Engineer: This site on a DUF5071 domain-containing protein from Bacteroidota mixes aromatic and aliphatic side chains with charged and polar ones. How does an 89-residue minibinder cover the greasy parts while accommodating the rest?

The target sequence is: MQPQLPKHKGDLEAIADLKNYSYEQVKPIVPELLTWLQDLNWPVAGPIALYLQSIAKHITDDIIAILRGQDEVWKYWLVLVFGTNATAPIDPKLLAEFKRIATQPTKAEIAEETQELALEVIKKTKT

The starting binder is: GGEEALKELAKLAEEKRKEMLAQGPKVNPFGVIHPKSLLLDVLAEVAEERLDFFIDVVKELPPQQKKRLIVTLKADGKPEELIEIVKSQ

The two are predicted to dock like this:
Amino acid sequence: MQPQLPKHKGDLEAIADLKNYSYEQVKPIVPELLTWLQDLNWPVAGPIALYLQSIAKHITDDIIAILRGQDEVWKYWLVLVFGTNATAPIDPKLLAEFKRIATQPTKAEIAEETQELALEVIKKTKT
Amino acid sequence: GGEEALKELAKLAEEKRKEMLAQGPKVNPFGVIHPKSLLLDVLAEVAEERLDFFIDVVKELPPQQKKRLIVTLKADGKPEELIEIVKSQ
Repeated sequence: MQPQLPKHKGDLEAIADLKNYSYEQVKPIVPELLTWLQDLNWPVAGPIALYLQSIAKHITDDIIAILRGQDEVWKYWLVLVFGTNATAPIDPKLLAEFKRIATQPTKAEIAEETQELALEVIKKTKT
Repeated sequence: GGEEALKELAKLAEEKRKEMLAQGPKVNPFGVIHPKSLLLDVLAEVAEERLDFFIDVVKELPPQQKKRLIVTLKADGKPEELIEIVKSQ
């Protein structure tokens, strides 16, 4: 059976089993799962973010597409989840996008404080 | 009026913030609460029961926050009528 998507921001029952699915099982709905990270204040967002971290190596291009988009709050949360709070080494393509935000931010990325998060990613990845 | 509605919204949002922190990592595993979007979450949650209050706040919102409120209302499963009210203000 395919994993379920939430019907609203509090629909924890729909995603209760999410952690048990492999990337191959969720692959068709990854873009929709990422839309639930538009606000990590939403009850479903935390559990979905933790799950997506576990498959981050498979969804790098999906993340980058959002980081290059126009939703500045969504970008902030993705840098927080997959950069600042990364649980595994960050894919070089994704790290390059974090470095771009840290060193060549847009005005909107500065205003949303996304540059500040990206700078923390760079600090954490240095030895 | 609008100023009083914004002050009440801020109070409701602070109450929500305390509730979220008390629930711990299960709901907020990263420990970060984004203040602007929390206000909109609370506004969306009370919109149907306190429609006049909702309208008073929406009139004060900048266009970027109105757009974010529409996203929030859709994510909350709210009726399209609320979304149309936001667009009309």

Analyst: Every structure and binding verdict here is computed, not measured. Substitutions are in the binder, and the partners they touch are the target's. Each step is compared with the current lead, initially the starting design.

Engineer: Take valine 32 to methionine, with arginine 68 to tyrosine.

Analyst: The pair ranks lower and is dropped. In the binder's loop, Val32 packs against Trp77 and Leu80; on its fourth helix, Arg68 forms a salt bridge with Asp71 and touches Val73. The variant cannot be placed reliably, so its contacts and the cause remain uncertain.

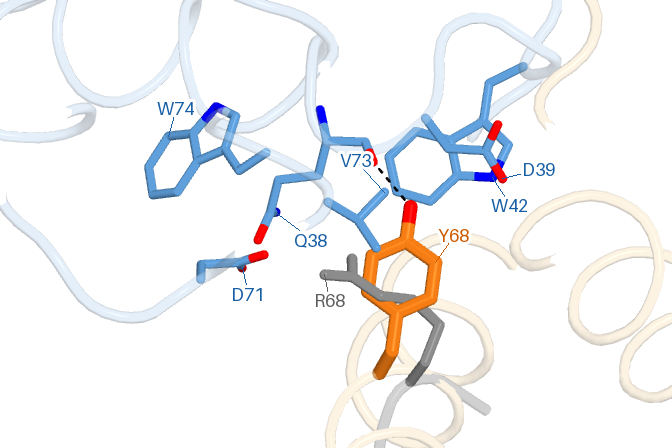
Arginine 68 to tyrosine near target Asp71 and Val73, with the old side chain gray, the new orange and target residues blue. The close-ups each come from a single predicted structure, whose polar contacts are dashed; the text goes by what most predictions agree on, which may be fewer bonds.

Engineer: What about lysine 26 to histidine?

Analyst: It scores level, so lysine stays. Neither residue holds a steady contact from this loop position, although binder Ser37 loses its hydrogen bond to Asn41.

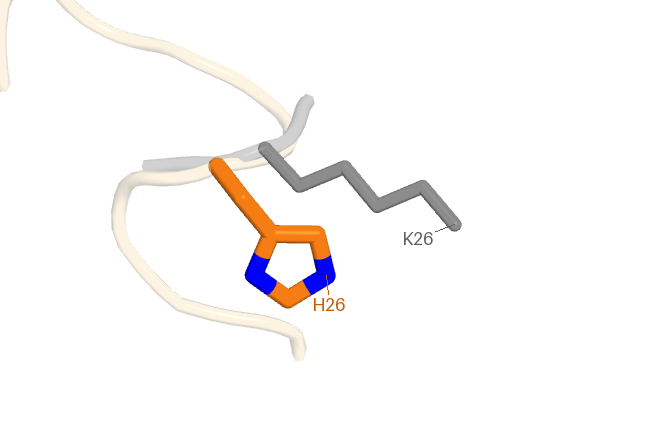
Lysine 26 to histidine, with no target residue close enough to draw.

Engineer: And histidine 34 to arginine?

Analyst: That is expected to enhance affinity and becomes the current lead. In the loop, His34 rests against Tyr76 and Trp77 and hydrogen bonds to Glu112. Arginine keeps the packing, forms a salt bridge with Glu112 and bonds to its backbone, while its own backbone bonds to Asn41. A long, positive side chain seems suited to aromatic rings beside an acid.

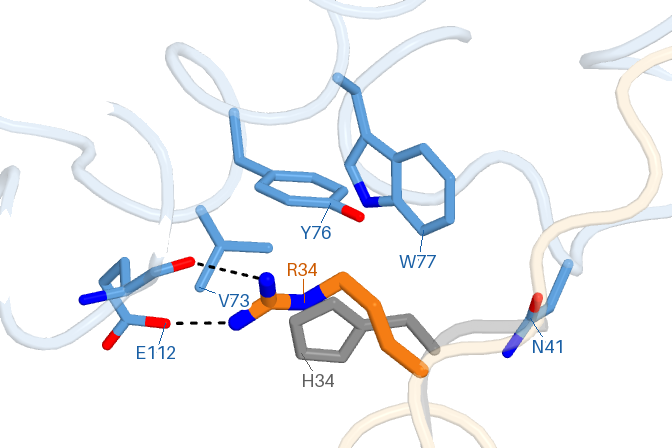
Histidine 34 to arginine beside target Tyr76, Trp77 and Glu112.

Engineer: Glycine 31 to arginine, together with valine 32 to arginine?

Analyst: They come out ahead in the prediction and are kept. Arg31 grazes Asn41, where glycine had no steady contact. Arg32 retains Trp77 and Leu80, loses Tyr76 and adds a backbone hydrogen bond to Asn41. Binder Asn28 gains a bond to Leu40's backbone, while binder Pro29 and Asp41 shed contacts. The loop may have resettled, but neither substitution can take the credit alone.

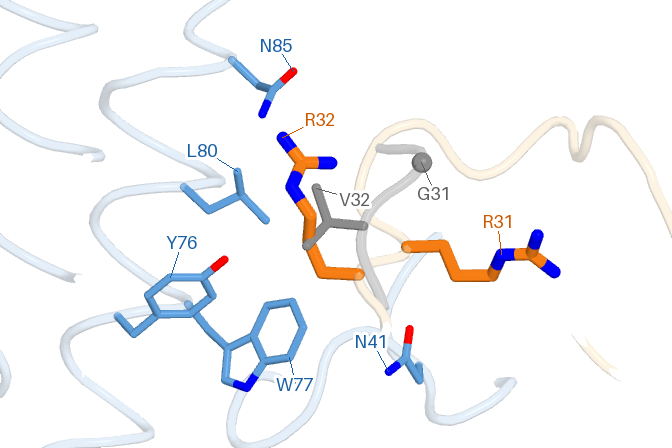
Glycine 31 and valine 32 to arginine near target Asn41, Trp77 and Leu80.

Engineer: Glutamine 23 to glycine, plus phenylalanine 30 to lysine?

Analyst: This scores far below the current lead and is discarded. Position 23, on the first helix, has no steady partner either way. The loop's Phe30 nestles among Leu40, Ala49, Leu50, Gln53, Val81 and Asn85; lysine retains only Asn85, and binder Arg32 loses Asn41 and Trp77. A charge probably suits this largely hydrophobic pocket poorly, though glycine could also loosen the helix.

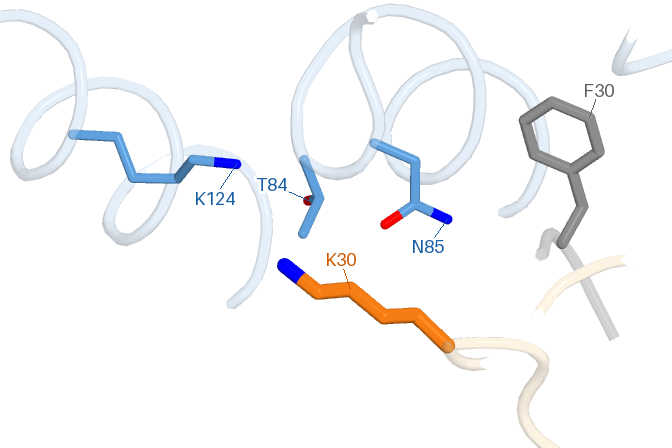
Phenylalanine 30 to lysine near target Thr84, Asn85 and Lys124, with the old binder laid onto the new pose.

Engineer: Leucine 21 to glutamate and glutamine 23 to glutamate?

Analyst: The pair ranks higher and carries forward. Both first-helix positions lack steady target contacts before and after, so the contacts don't explain the gain.

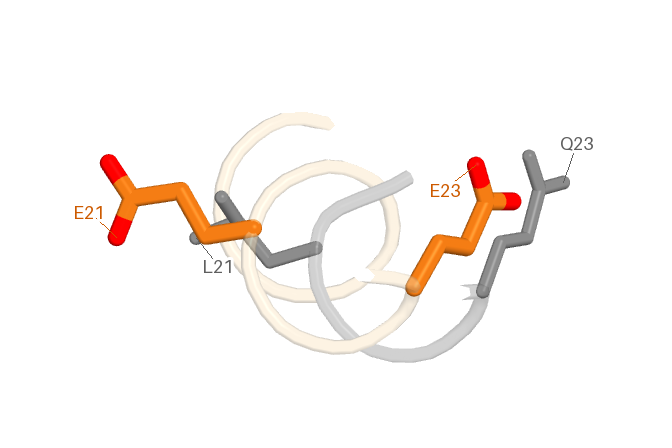
Leucine 21 and glutamine 23 to glutamate, with no target residue within drawing range.

Engineer: How do methionine 20 to asparagine and arginine 34 to tyrosine fare?

Analyst: They are expected to reduce affinity sharply and are left out. On the first helix, Met20's faint touch on Asn41 disappears. Tyr34 merely brushes Asn41, giving up Tyr76, Trp77 and Glu112. That looks the greater loss, though this step cannot separate them.

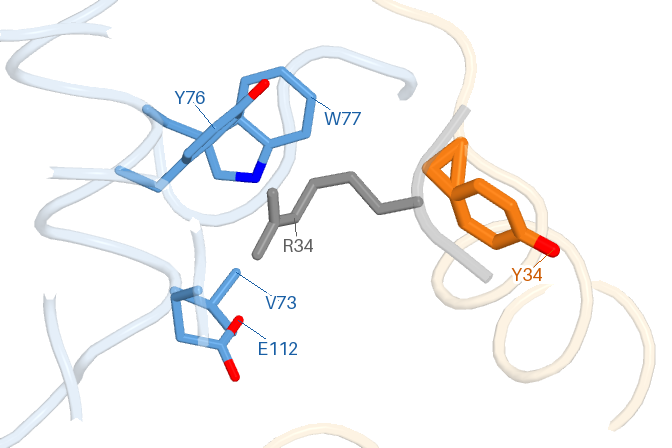
Arginine 34 to tyrosine near target Tyr76, Trp77 and Glu112.

Engineer: Suppose we return arginine 34 to histidine.

Analyst: It comes out far behind in the prediction, so arginine remains. Histidine packs against Val73, Tyr76 and Trp77 and hydrogen bonds to Glu112, but lacks the salt bridge and the bond to that residue's backbone. Binder Lys36 pairs with Glu112 instead, apparently without compensating.

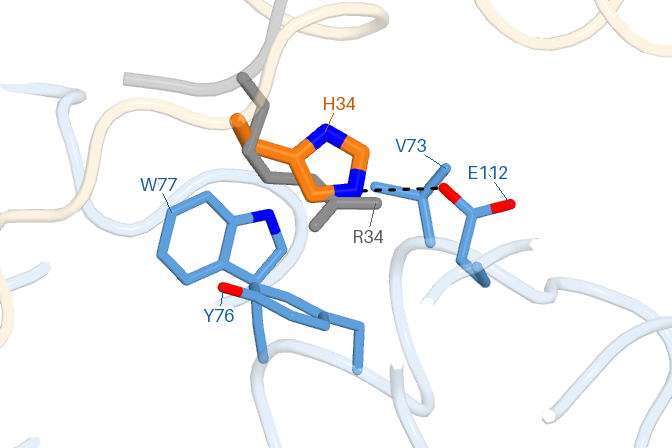
Arginine 34 to histidine among target Val73, Tyr76, Trp77 and Glu112.

Engineer: And arginine 34 to methionine?

Analyst: That is expected to hurt badly and is not kept. Methionine preserves the packing against Tyr76 and Trp77 but offers Glu112 nothing, suggesting that covering the rings is insufficient without the charge pairing.

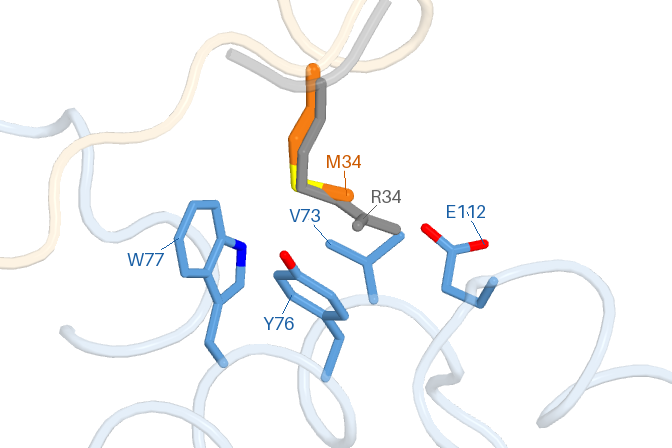
Arginine 34 to methionine beside target Tyr76, Trp77 and Glu112.

Engineer: What does phenylalanine 30 to tyrosine do?

Analyst: It ranks lower, and phenylalanine stays. The ring keeps most of its neighbours, exchanging packing against Gln53 for a hydrogen bond. Shielding a hydroxyl from water may cost more than that bond repays here.

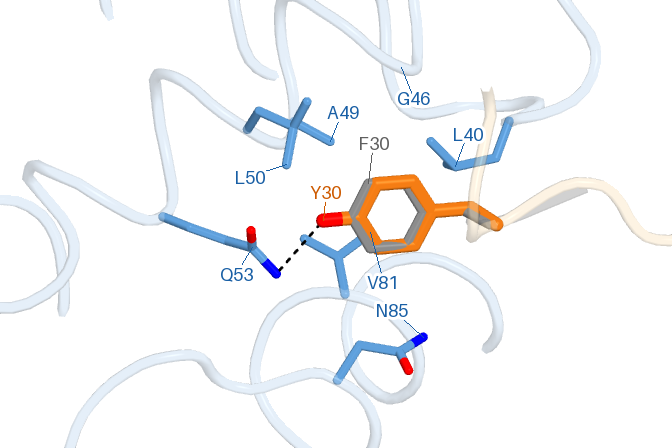
Phenylalanine 30 to tyrosine among target Leu40, Leu50, Gln53 and Val81.

Engineer: Methionine 20 to histidine, with phenylalanine 30 to histidine?

Analyst: Together they score below the current lead and are set aside. Position 20 loses its light touch on Asn41. His30 keeps Leu40 and Val81 and hydrogen bonds to Asn85, but leaves Gly46, Ala49, Leu50 and Gln53. The smaller, polar ring plausibly underfills the pocket, though both substitutions could contribute.

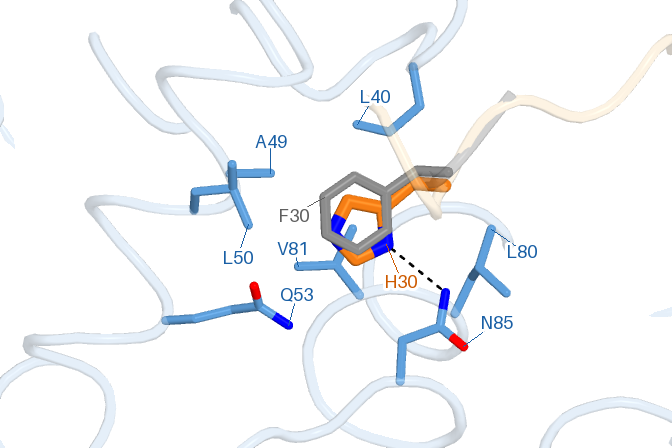
Phenylalanine 30 to histidine near target Leu40, Val81 and Asn85.

Engineer: Aspartate 41 to alanine?

Analyst: This is expected to help, and it joins the current lead. Binder Asp41, on the second helix, sits near the target's similarly charged Asp39. Alanine makes no steady contact, so the benefit probably comes from removing repulsion.

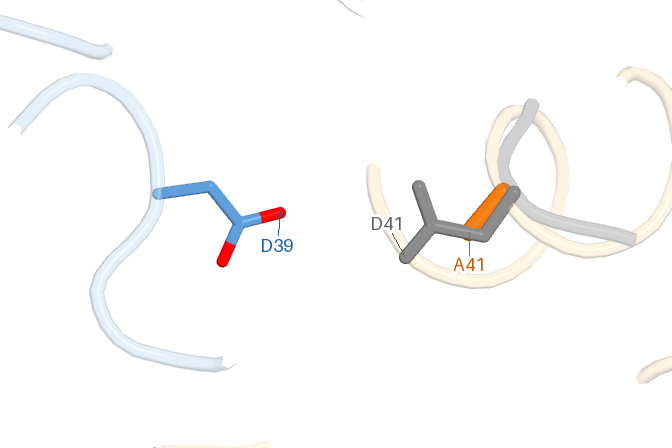
Aspartate 41 to alanine near target Asp39.

Engineer: Arginine 68 to asparagine, alongside valine 71 to leucine?

Analyst: The combination ranks lower and is dropped. Arg68 now packs against Gln38 and Val73 and bonds to Gln38's backbone; the shorter asparagine only skims Val73. On the same helix, Leu71 keeps valine's partners, Gln38 and Trp42. Lost reach at 68 is plausible, but leucine's bulk may matter too.

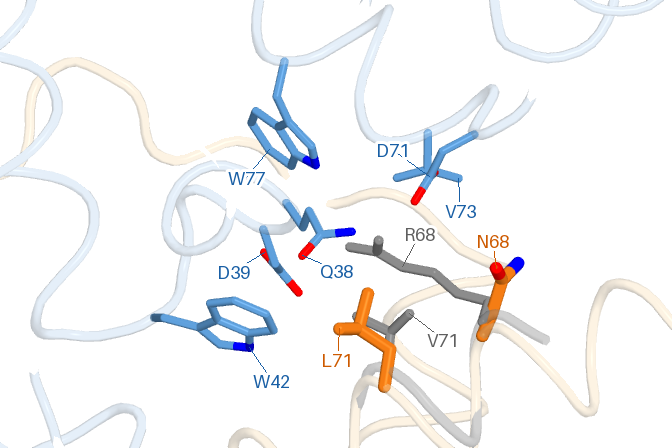
Arginine 68 to asparagine and valine 71 to leucine near target Gln38, Trp42 and Val73.

Engineer: Asparagine 28 to proline, and glutamate 45 to leucine?

Analyst: They come out behind in the prediction and are not adopted. Proline has no hydrogen bond donor and loses Asn28's link from the loop to Leu40's backbone. Second-helix position 45 has no steady contact either way. The missing bond may be responsible, though it isn't isolated.

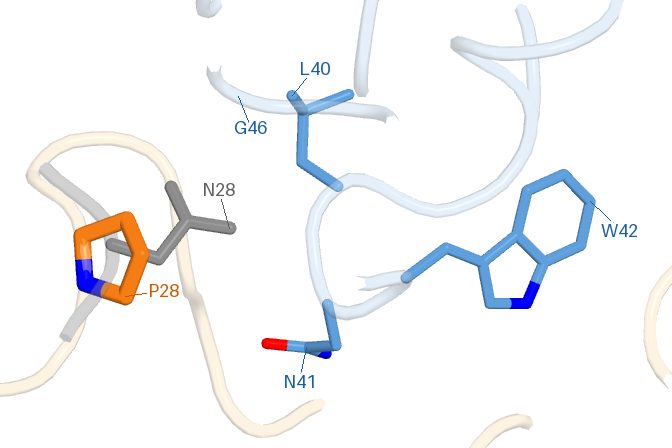
Asparagine 28 to proline near target Leu40 and Asn41.

Engineer: What if we revert arginine 32 to valine?

Analyst: The ranking is essentially unchanged, so arginine stays. Valine loses Leu80 but keeps Trp77 and the backbone bond to Asn41, which evidently doesn't require arginine.

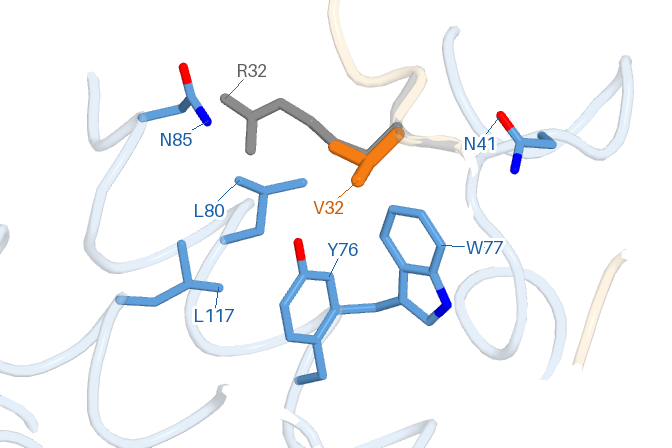
Arginine 32 to valine near target Asn41, Trp77 and Leu80.

Engineer: And arginine 31 to alanine?

Analyst: It scores about the same and is not taken up. Arginine grazes Asn41; alanine grazes that and Leu40. Neither Arg31 nor Arg32 seems individually essential, so their earlier joint gain may reflect loop shape.

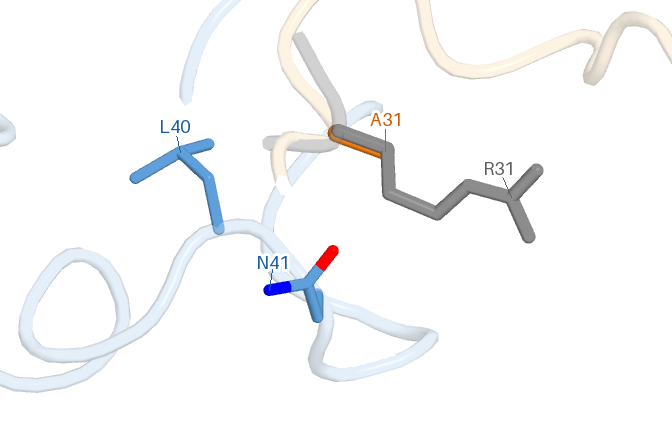
Arginine 31 to alanine beside target Leu40 and Asn41.

Engineer: Phenylalanine 30 to isoleucine, with arginine 34 to valine?

Analyst: Predicted affinity falls steeply, and both are discarded. Ile30 holds Leu40, Ala49 and Leu50 but misses Gln53, Val81 and Asn85. Val34 keeps only Trp77, leaving Glu112 to binder Lys36. Both branched side chains seem too short, though their shares of the loss are unknown.

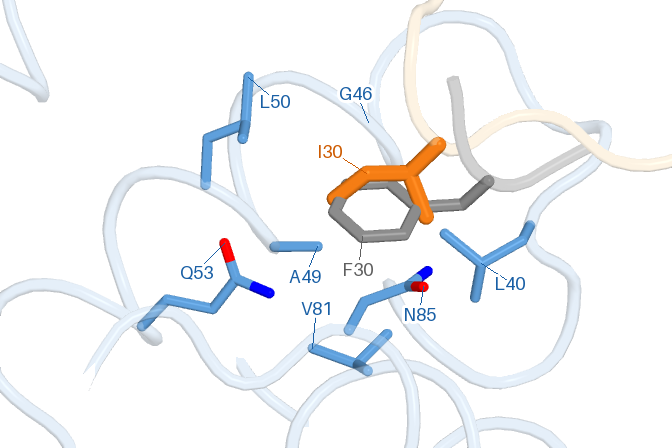
Phenylalanine 30 to isoleucine near target Leu40, Ala49, Leu50 and Val81.

Engineer: How does phenylalanine 30 to tyrosine fare now that the binder carries Ala41?

Analyst: This time it ranks level, and phenylalanine is retained. Tyrosine again hydrogen bonds to Gln53 and occupies the pocket, touching Gly46 too. The contacts don't explain the differing outcomes, but neither shows a benefit from the hydroxyl.

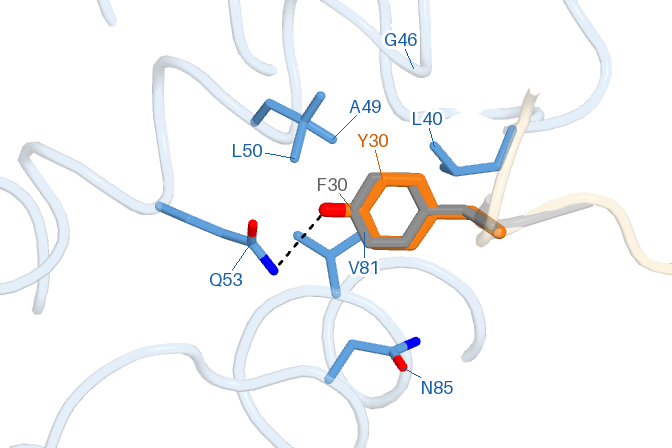
Phenylalanine 30 to tyrosine among target Gly46, Leu50, Gln53 and Asn85.

Engineer: Arginine 68 to lysine?

Analyst: It comes out even in the prediction, leaving the current lead unchanged. Lysine trades Gln38 and Val73 for packing and a salt bridge with Asp71. Either long, positive side chain appears to find a partner.

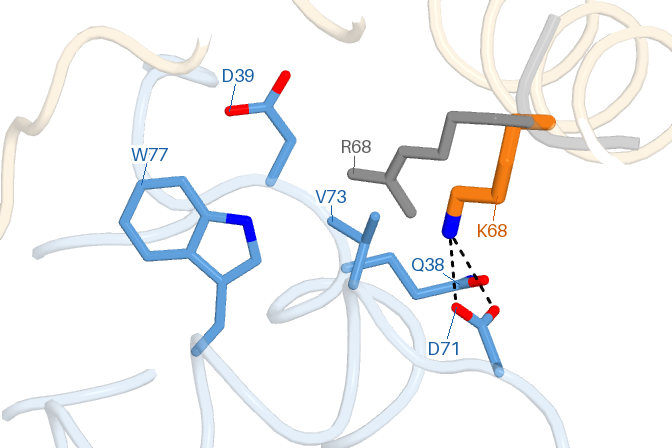
Arginine 68 to lysine near target Gln38, Asp71 and Val73.

Engineer: Which design is best overall?

Analyst: The one carrying Glu21, Glu23, Arg31, Arg32, Arg34 and Ala41. It ranks far higher than the start, with a confidently predicted interface.

Its sequence is: GGEEALKELAKLAEEKRKEMEAEGPKVNPFRRIRPKSLLLAVLAEVAEERLDFFIDVVKELPPQQKKRLIVTLKADGKPEELIEIVKSQ

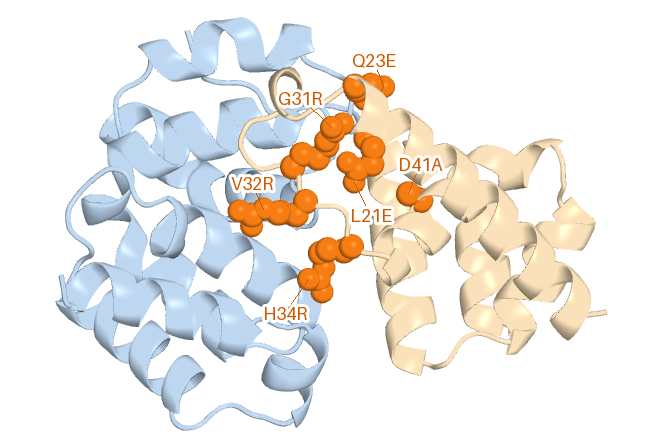
The final complex, with the target pale blue, the binder pale orange and side chains differing from the start as orange spheres.

Engineer: So what does this target want?

Analyst: The predictions favor a binder loop with phenylalanine at 30, filling the pocket around Leu40, Leu50 and Val81, and arginine at 34, lying against Tyr76 and Trp77 while pairing with Glu112. Asn28 and the backbone at 32 supply hydrogen bonds, and the side chains at 31 and 32 have some latitude.

On the binder's fourth helix, they favor arginine or lysine at 68. Val71 and Ala75 cover Trp42, while Ala75's backbone and Asp76 engage Lys9, though their individual importance is untested. They argue against an acid facing Asp39 and against uncharged replacements at 34, and, less firmly because those substitutions came in pairs, against smaller or charged residues at 30.